The target is a DUF4326 domain-containing protein from Poribacteria bacterium.

Target sequence: MQTLRSDTDTLHTSDDGRYTIRVVKRQRTKPLPDGARYVGRPTALGSRFKLKDASDEARAATISTFAEDFADEGAWEPKRAERVAELLAELRETGELTLACWCAPKACHADVISEYLLTRA

Starting minibinder sequence: SIDNLIKKVKKNDYITEKLVDLTDKYFKGKLDFEMLSDKEYDKYFEEFLKNNPKDYKMLEKKLKAQ

A model of the two together, with the target as the first chain:
Amino acid sequence: MQTLRSDTDTLHTSDDGRYTIRVVKRQRTKPLPDGARYVGRPTALGSRFKLKDASDEARAATISTFAEDFADEGAWEPKRAERVAELLAELRETGELTLACWCAPKACHADVISEYLLTRA
Amino acid sequence: SIDNLIKKVKKNDYITEKLVDLTDKYFKGKLDFEMLSDKEYDKYFEEFLKNNPKDYKMLEKKLKAQ
């Protein structure tokens, strides 16, 4: 997976270039574009691990904890498994996804989800 | 009750997203959702719903239509 961070978005691309996932920041003043999928709490793909402070170290630790939690697919609740299957099917069919969270372009749990989906597309 | 509505909303990601949007707007974007605990999320949802009965009814109707 290749990752490119701009001032506003993060773009993840599969190694073969066939699939892309864009992570956008949910903005208070504008609705999400059609097709964008909110992955923050308390949705099925929201991270249960809150950010302790604004430091880069805290952000990295929170993301790492989410990655360990997300890697245990046997522990997923049914609604998470369903949501992941839906997103993977959409990615395979259209070649692209847009995920929305509060953190972009900073690193966040949506990057972990993006890697999972791109490696399995 | 408000607690029961929140539990039902959390079972539908599209309605959850609506509740998140409305709550964020009610608090004028001052909430840092990345730093909130699950209890704080629920507390802010409850406060929003207590003060916005029209939105409460609208969310309740959306749950019944789905």

All structures and outcomes here are computed predictions, and none has been measured experimentally.

## Val20Ser

Is Val20Ser expected to increase the binder's affinity for the target?

Prediction: No, a decrease is expected. Val20, in the binder's second helix, rests against the target's Tyr38 and Trp102, whereas the serine variant cannot be placed reliably. A small, polar side chain probably covers these aromatic rings poorly.

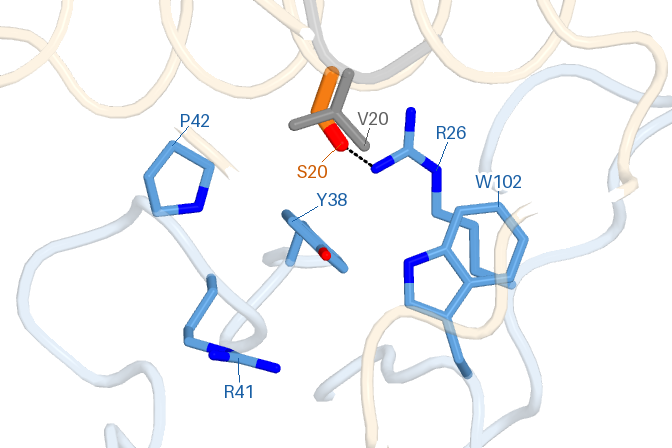
Val20Ser near target Tyr38 and Trp102, with the old side chain gray, the new one orange and target residues blue. Throughout, dashed lines are the polar contacts of just the one model drawn; the text goes by what most predictions agree on, which may be fewer bonds.

## Val20Tyr

Is predicted binding diminished in the Val20Tyr variant?

Prediction: Yes, it is diminished. Valine's contacts with target Tyr38 and Trp102 again give way to an uncertain binding mode. Tyrosine may be too bulky, which together with the serine result suggests a site suited to a compact, nonpolar side chain.

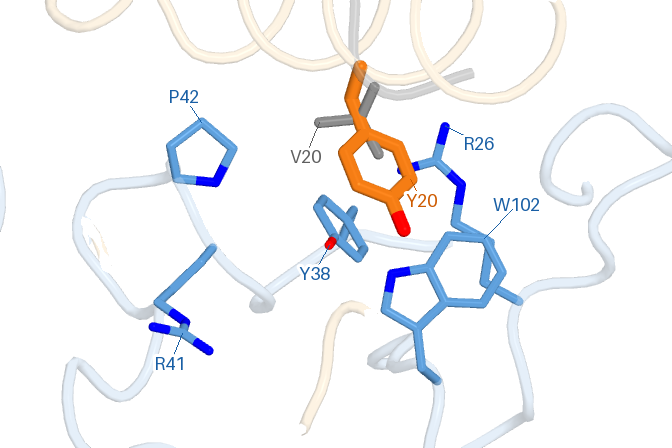
Val20Tyr beside target Tyr38 and Trp102.

## Glu34Lys

Does the Glu34Lys variant retain, exceed or fall short of the predicted binding of the best design so far?

Prediction: It falls short. Glu34, in a binder loop, forms a salt bridge with target Arg59, touches Leu51 and Cys103, and shares a backbone-to-backbone hydrogen bond with Leu51. The lysine variant has no dependable placement, plausibly because a positive charge now faces Arg59.

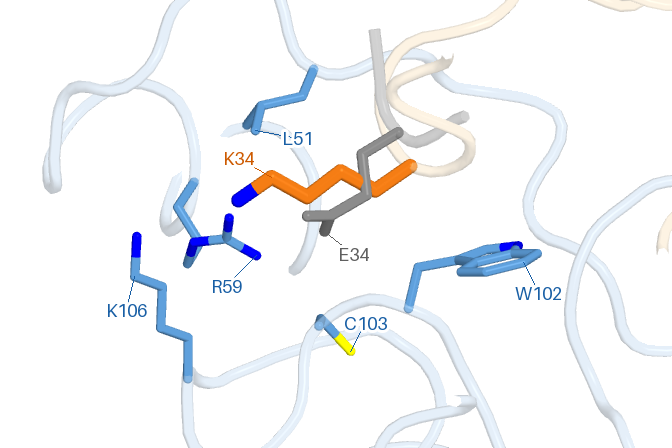
Glu34Lys laid onto the earlier design's pose, near target Leu51, Arg59 and Cys103.

## Met35Asp

Does Met35Asp favour or disfavour binding in the model?

Prediction: It disfavours binding. The binder's loop residue Met35 lies against target Leu51, Asp53 and Ala54, and with aspartate the arrangement of the complex becomes uncertain. Aspartate offers little nonpolar surface and may be repelled by Asp53.

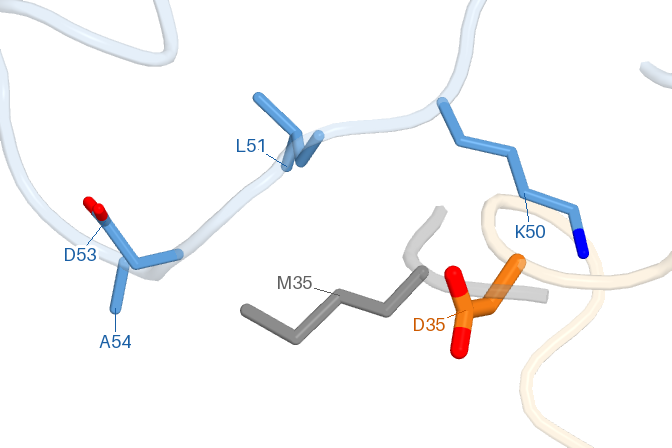
Met35Asp beside target Leu51, Asp53 and Ala54.

## Met35Lys

In which direction does Met35Lys push predicted binding?

Prediction: Nowhere; it stays roughly put, and the starting design remains the best so far. Lysine's long chain might replace methionine's against target Leu51 and Ala54, with a charge that suits Asp53. This is tentative, since the variant cannot be positioned with confidence.

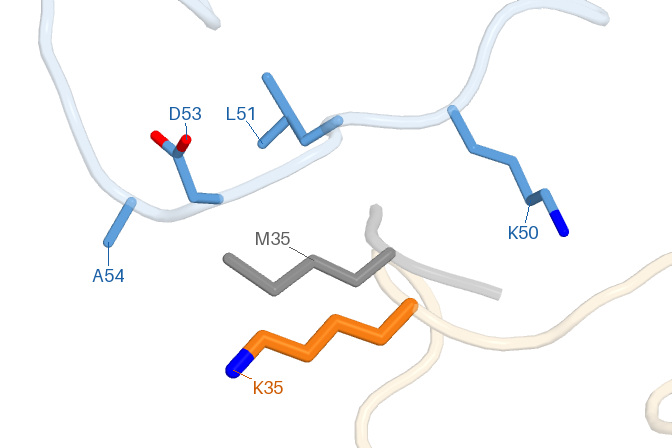
Met35Lys beside target Leu51, Asp53 and Ala54.

## Lys28His

What verdict would you give Lys28His for predicted binding?

Prediction: Neutral; binding is about flat, and the edit is not kept. The binder's loop residue Lys28 only grazes target Arg28, and histidine makes no lasting contact. The backbone of binder Leu31 gains a hydrogen bond to Arg28, without evident benefit.

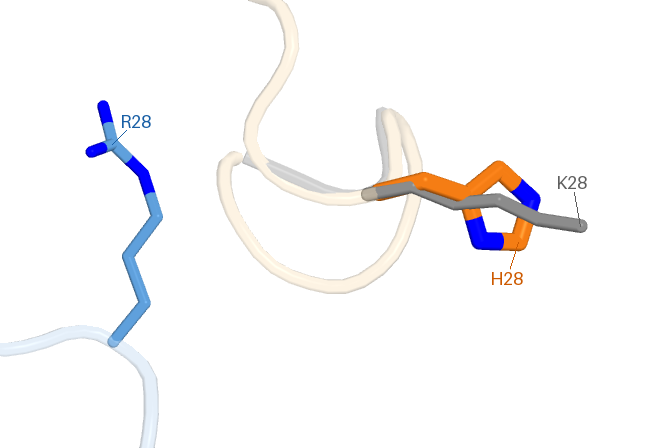
Lys28His near target Arg28.

## Phe33Trp

Is Phe33Trp expected to raise affinity for the target?

Prediction: Yes, an increase is expected, and the edit is carried forward. At this binder loop position, both residues lean on target Trp102 and hydrogen-bond through their backbone to Arg41. Elsewhere, binder Tyr41 gains contact with target Pro42, while binder Glu17 stops nestling against target Arg26. The larger ring may cover Trp102 more fully.

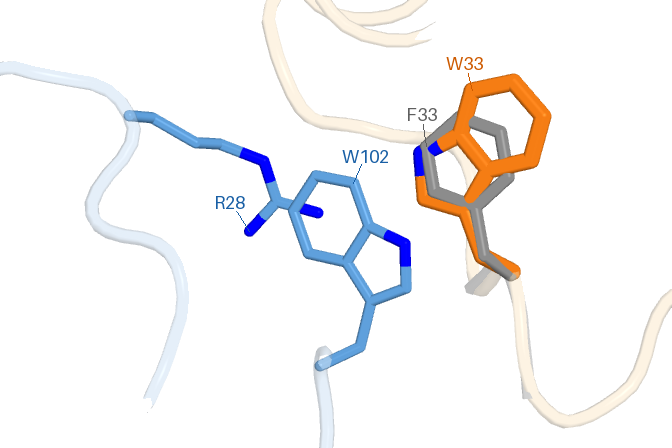
Phe33Trp with target Arg28 and Trp102.

## Lys10Arg

Is modelled binding diminished when Lys10Arg is added to the best design so far?

Prediction: Yes, it is diminished. In the binder's first helix, lysine and arginine both touch target Pro42 and make a backbone hydrogen bond to Lys79. The charge is also conserved, and the contacts do not explain the loss.

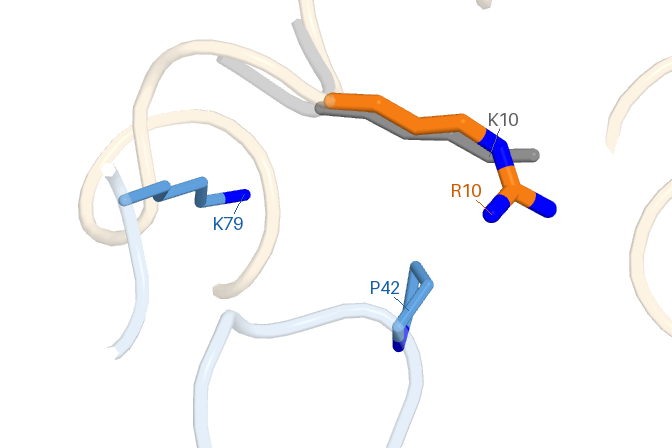
Lys10Arg with target Pro42 and Lys79.

## Asp21Ser

Does the Asp21Ser variant retain, exceed or fall short of the predicted binding of the best design so far?

Prediction: It exceeds it, and Ser21 joins Trp33 in the design. Asp21, in the binder's second helix, forms a salt bridge with target Arg26, which serine merely brushes. Binder Glu17 now settles against target Arg26 and Leu32, while binder Asp24 loses contact with target Arg28. Removing a neighbouring acid may let Glu17 fit better, outweighing the lost salt bridge.

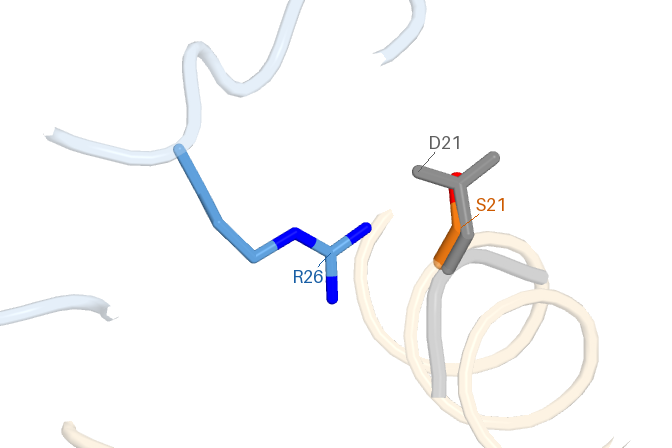
Asp21Ser near target Arg26.

## Leu31Val

Does Leu31Val favour or disfavour binding in the model?

Prediction: It does neither, and Leu31 stays. This binder loop residue reaches target Arg28 through a backbone hydrogen bond, which valine preserves. Binder Gly29 loses its own backbone bond to Arg28, while binder Asp24 bonds to the backbone of target Thr29 and binder Lys25 touches Thr29. These shifts may offset one another.

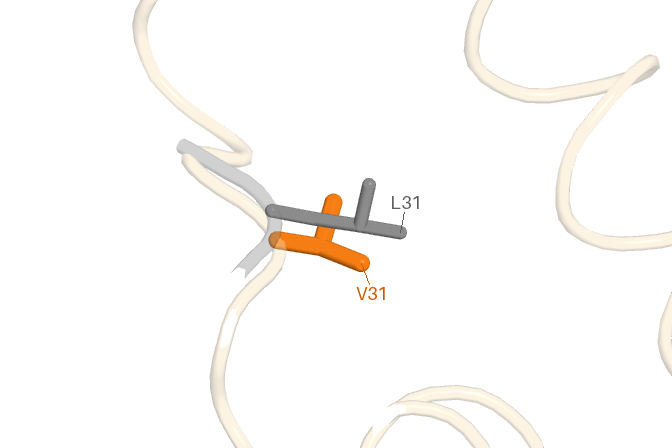
Leu31Val, with no target residue close enough to be drawn.

## Leu36Gln

In which direction does Leu36Gln push predicted binding?

Prediction: Downward. Leucine and glutamine make the same backbone hydrogen bond from the binder's loop to target Arg41, so the contacts give no reason for the drop. The nonpolar leucine may help hold the loop in shape.

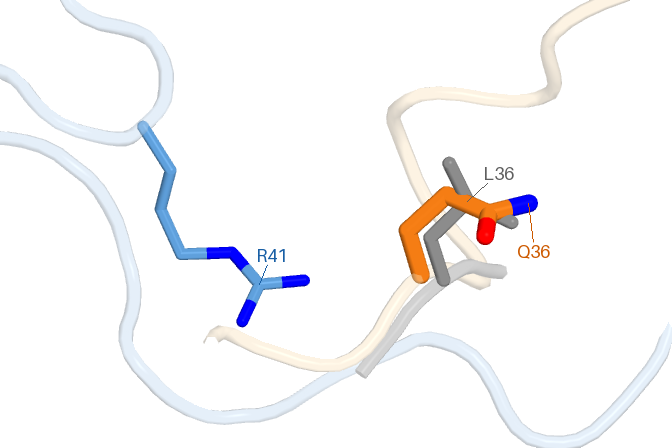
Leu36Gln near target Arg41.

## Lys28Tyr

What verdict would you give Lys28Tyr for predicted binding?

Prediction: Favourable; binding goes up, and Tyr28 is kept alongside Ser21 and Trp33. Lys28 has no persistent target contact in this background, and tyrosine only skims target Thr29. Binder Asp24 gains a hydrogen bond to the Thr29 backbone, and the backbone bond from binder Trp33 to target Arg41 shows up again.

Tyrosine may steady the loop in a way that histidine did not. The Asp24 bond alone is an unlikely explanation, since it also appears with Leu31Val.

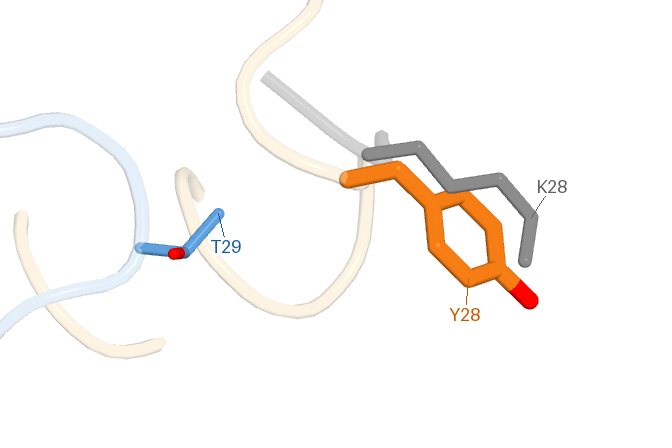
Lys28Tyr near target Thr29.

## Glu34Lys in the new background

With Ser21, Tyr28 and Trp33 in the binder, is Glu34Lys expected to increase affinity?

Prediction: No, a large decrease is expected. Lysine keeps the backbone hydrogen bond to target Leu51, still touches Leu51 and Cys103, and also reaches Trp102. The salt bridge with target Arg59 is gone, however. Both tests of this edit suggest that the negative charge matters, and the added contact does not make up for it.

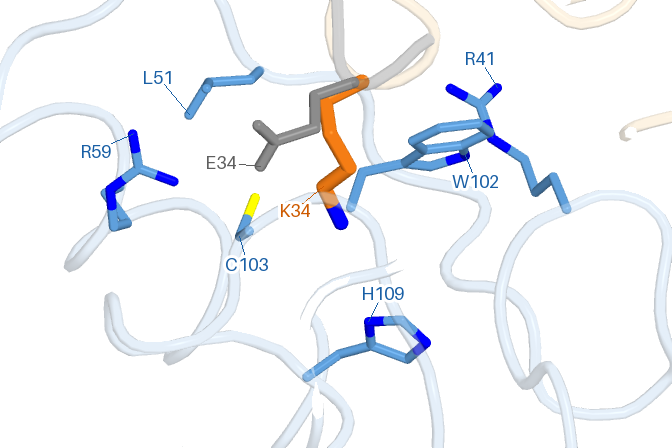
Glu34Lys among target Leu51, Arg59, Trp102 and Cys103.

## Leu36Glu

Is predicted binding diminished in the Leu36Glu variant?

Prediction: Yes, greatly. The leucine design has a backbone hydrogen bond to target Arg41, but the glutamate variant finds no trustworthy fit on the target. As with glutamine, a polar side chain may undermine the binder's loop, even though the target has positive charges nearby.

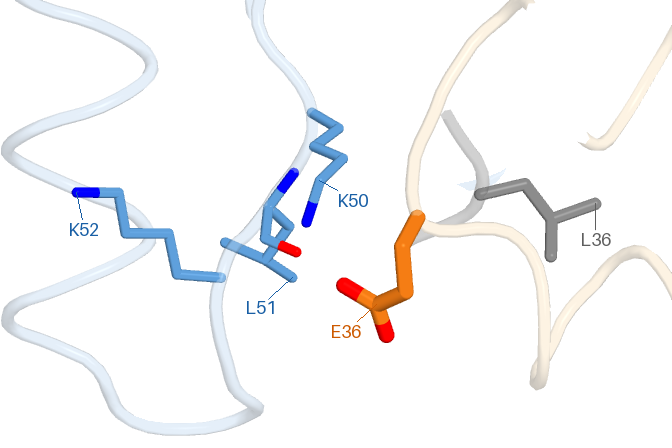
Leu36Glu laid onto the earlier design's pose, near target Lys50, Leu51 and Lys52.

## Asp32Ala

Does the Asp32Ala variant retain, exceed or fall short of the predicted binding of the best design so far?

Prediction: It falls far short. The binder's loop residue Asp32 has only a glancing contact with target Arg28, and alanine has no stable one. Two hydrogen bonds disappear, from binder Asp24 to the target's Thr29 backbone and from the binder's Trp33 backbone to target Arg41. A new salt bridge between binder Asp13 and target Lys79 does not compensate. Aspartate often organises loops by bonding to nearby backbone, and may do so here.

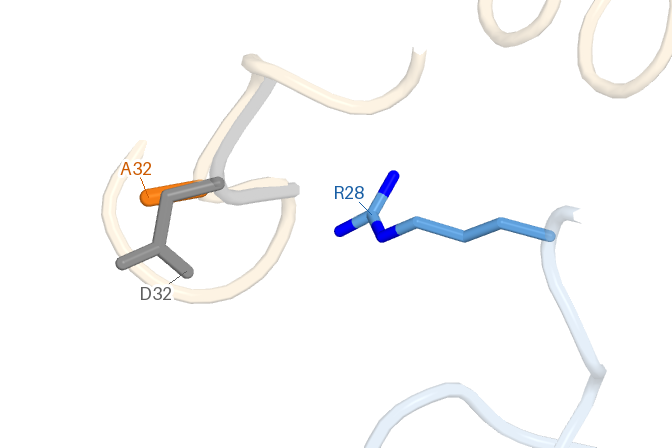
Asp32Ala near target Arg28.

## Tyr41Ile

Does Tyr41Ile favour or disfavour binding in the model?

Prediction: It does neither, and Tyr41 stays. From the binder's third helix, tyrosine lies against target Arg41 and Pro42, while isoleucine reaches only Arg41. The backbone of binder Glu34 gains a hydrogen bond to Arg41, perhaps balancing the loss. An aromatic ring appears dispensable here.

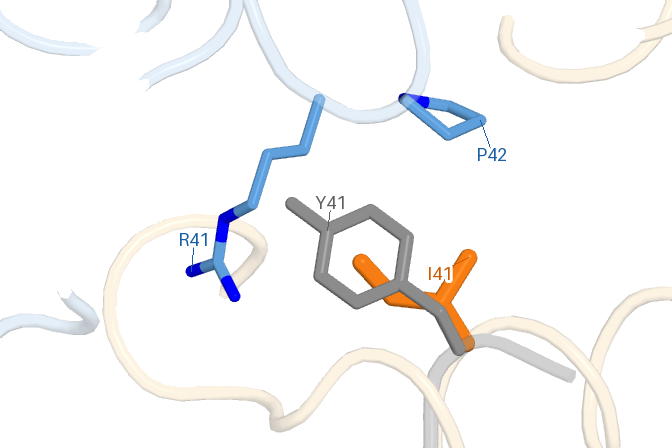
Tyr41Ile with target Arg41 and Pro42.

## Trp33Phe

In which direction does Trp33Phe push the predicted binding of the best design so far?

Prediction: Sharply downward. Phenylalanine keeps both the contact with target Trp102 and the backbone hydrogen bond to Arg41, so the contacts alone do not account for the fall. The reversal does show that the preference for tryptophan persists with Ser21 and Tyr28 in the binder, possibly because its broader ring fills the space better.

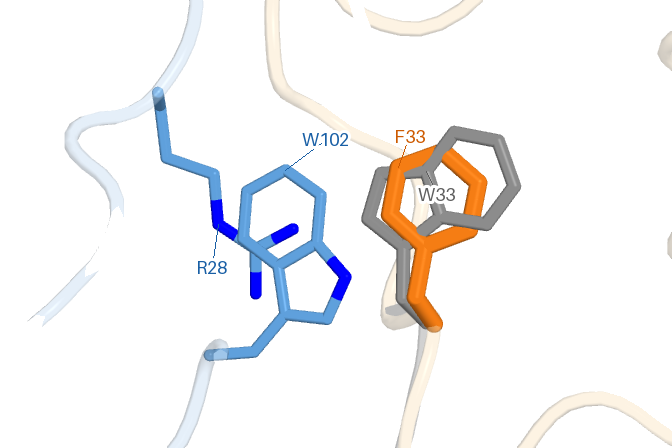
Trp33Phe with target Arg28 and Trp102.

## What the predictions favour

The best design overall is Asp21Ser + Lys28Tyr + Phe33Trp. It is predicted to bind far better than the starting design, with a confidently modelled interface.

Final sequence: SIDNLIKKVKKNDYITEKLVSLTDKYFYGKLDWEMLSDKEYDKYFEEFLKNNPKDYKMLEKKLKAQ

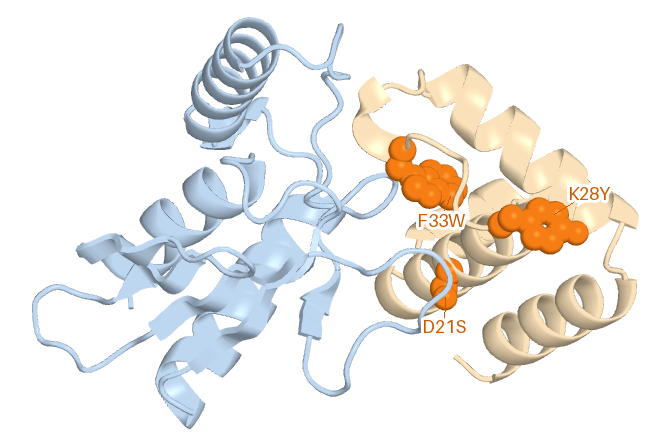
The whole final complex, with the target pale blue, the binder pale orange and the side chains that differ from the start as orange spheres.

The predictions favour nonpolar cover for the target's aromatic residues: a compact valine at binder position 20 against Tyr38 and Trp102, and tryptophan at 33 against Trp102. Serine or tyrosine at 20 and phenylalanine at 33 fare worse.

In the binder's loop, they favour Glu34 opposite target Arg59, and a long side chain at 35, methionine or tentatively lysine, beside target Leu51, Asp53 and Ala54. Tyr28, Asp32 and Leu36 matter despite little side-chain contact with the target, perhaps by shaping the loop. The substitutions to avoid are lysine at 34, aspartate at 35, alanine at 32, and glutamine or glutamate at 36.

In the binder's helices, lysine is preferred to arginine at 10, and position 41 accepts tyrosine or isoleucine. Binder Asp13, Glu17 and Asp38 form salt bridges with target Arg83, Arg26 and Arg41 respectively, binder Thr16 and Phe45 rest on target Pro42, and binder Asp24 meets target Thr29 and Trp102, though none of these positions was varied. Acidic side chains appear to suit this arginine-rich surface only where well placed: at binder position 21, the predictions favour a small, neutral serine over aspartate and its salt bridge.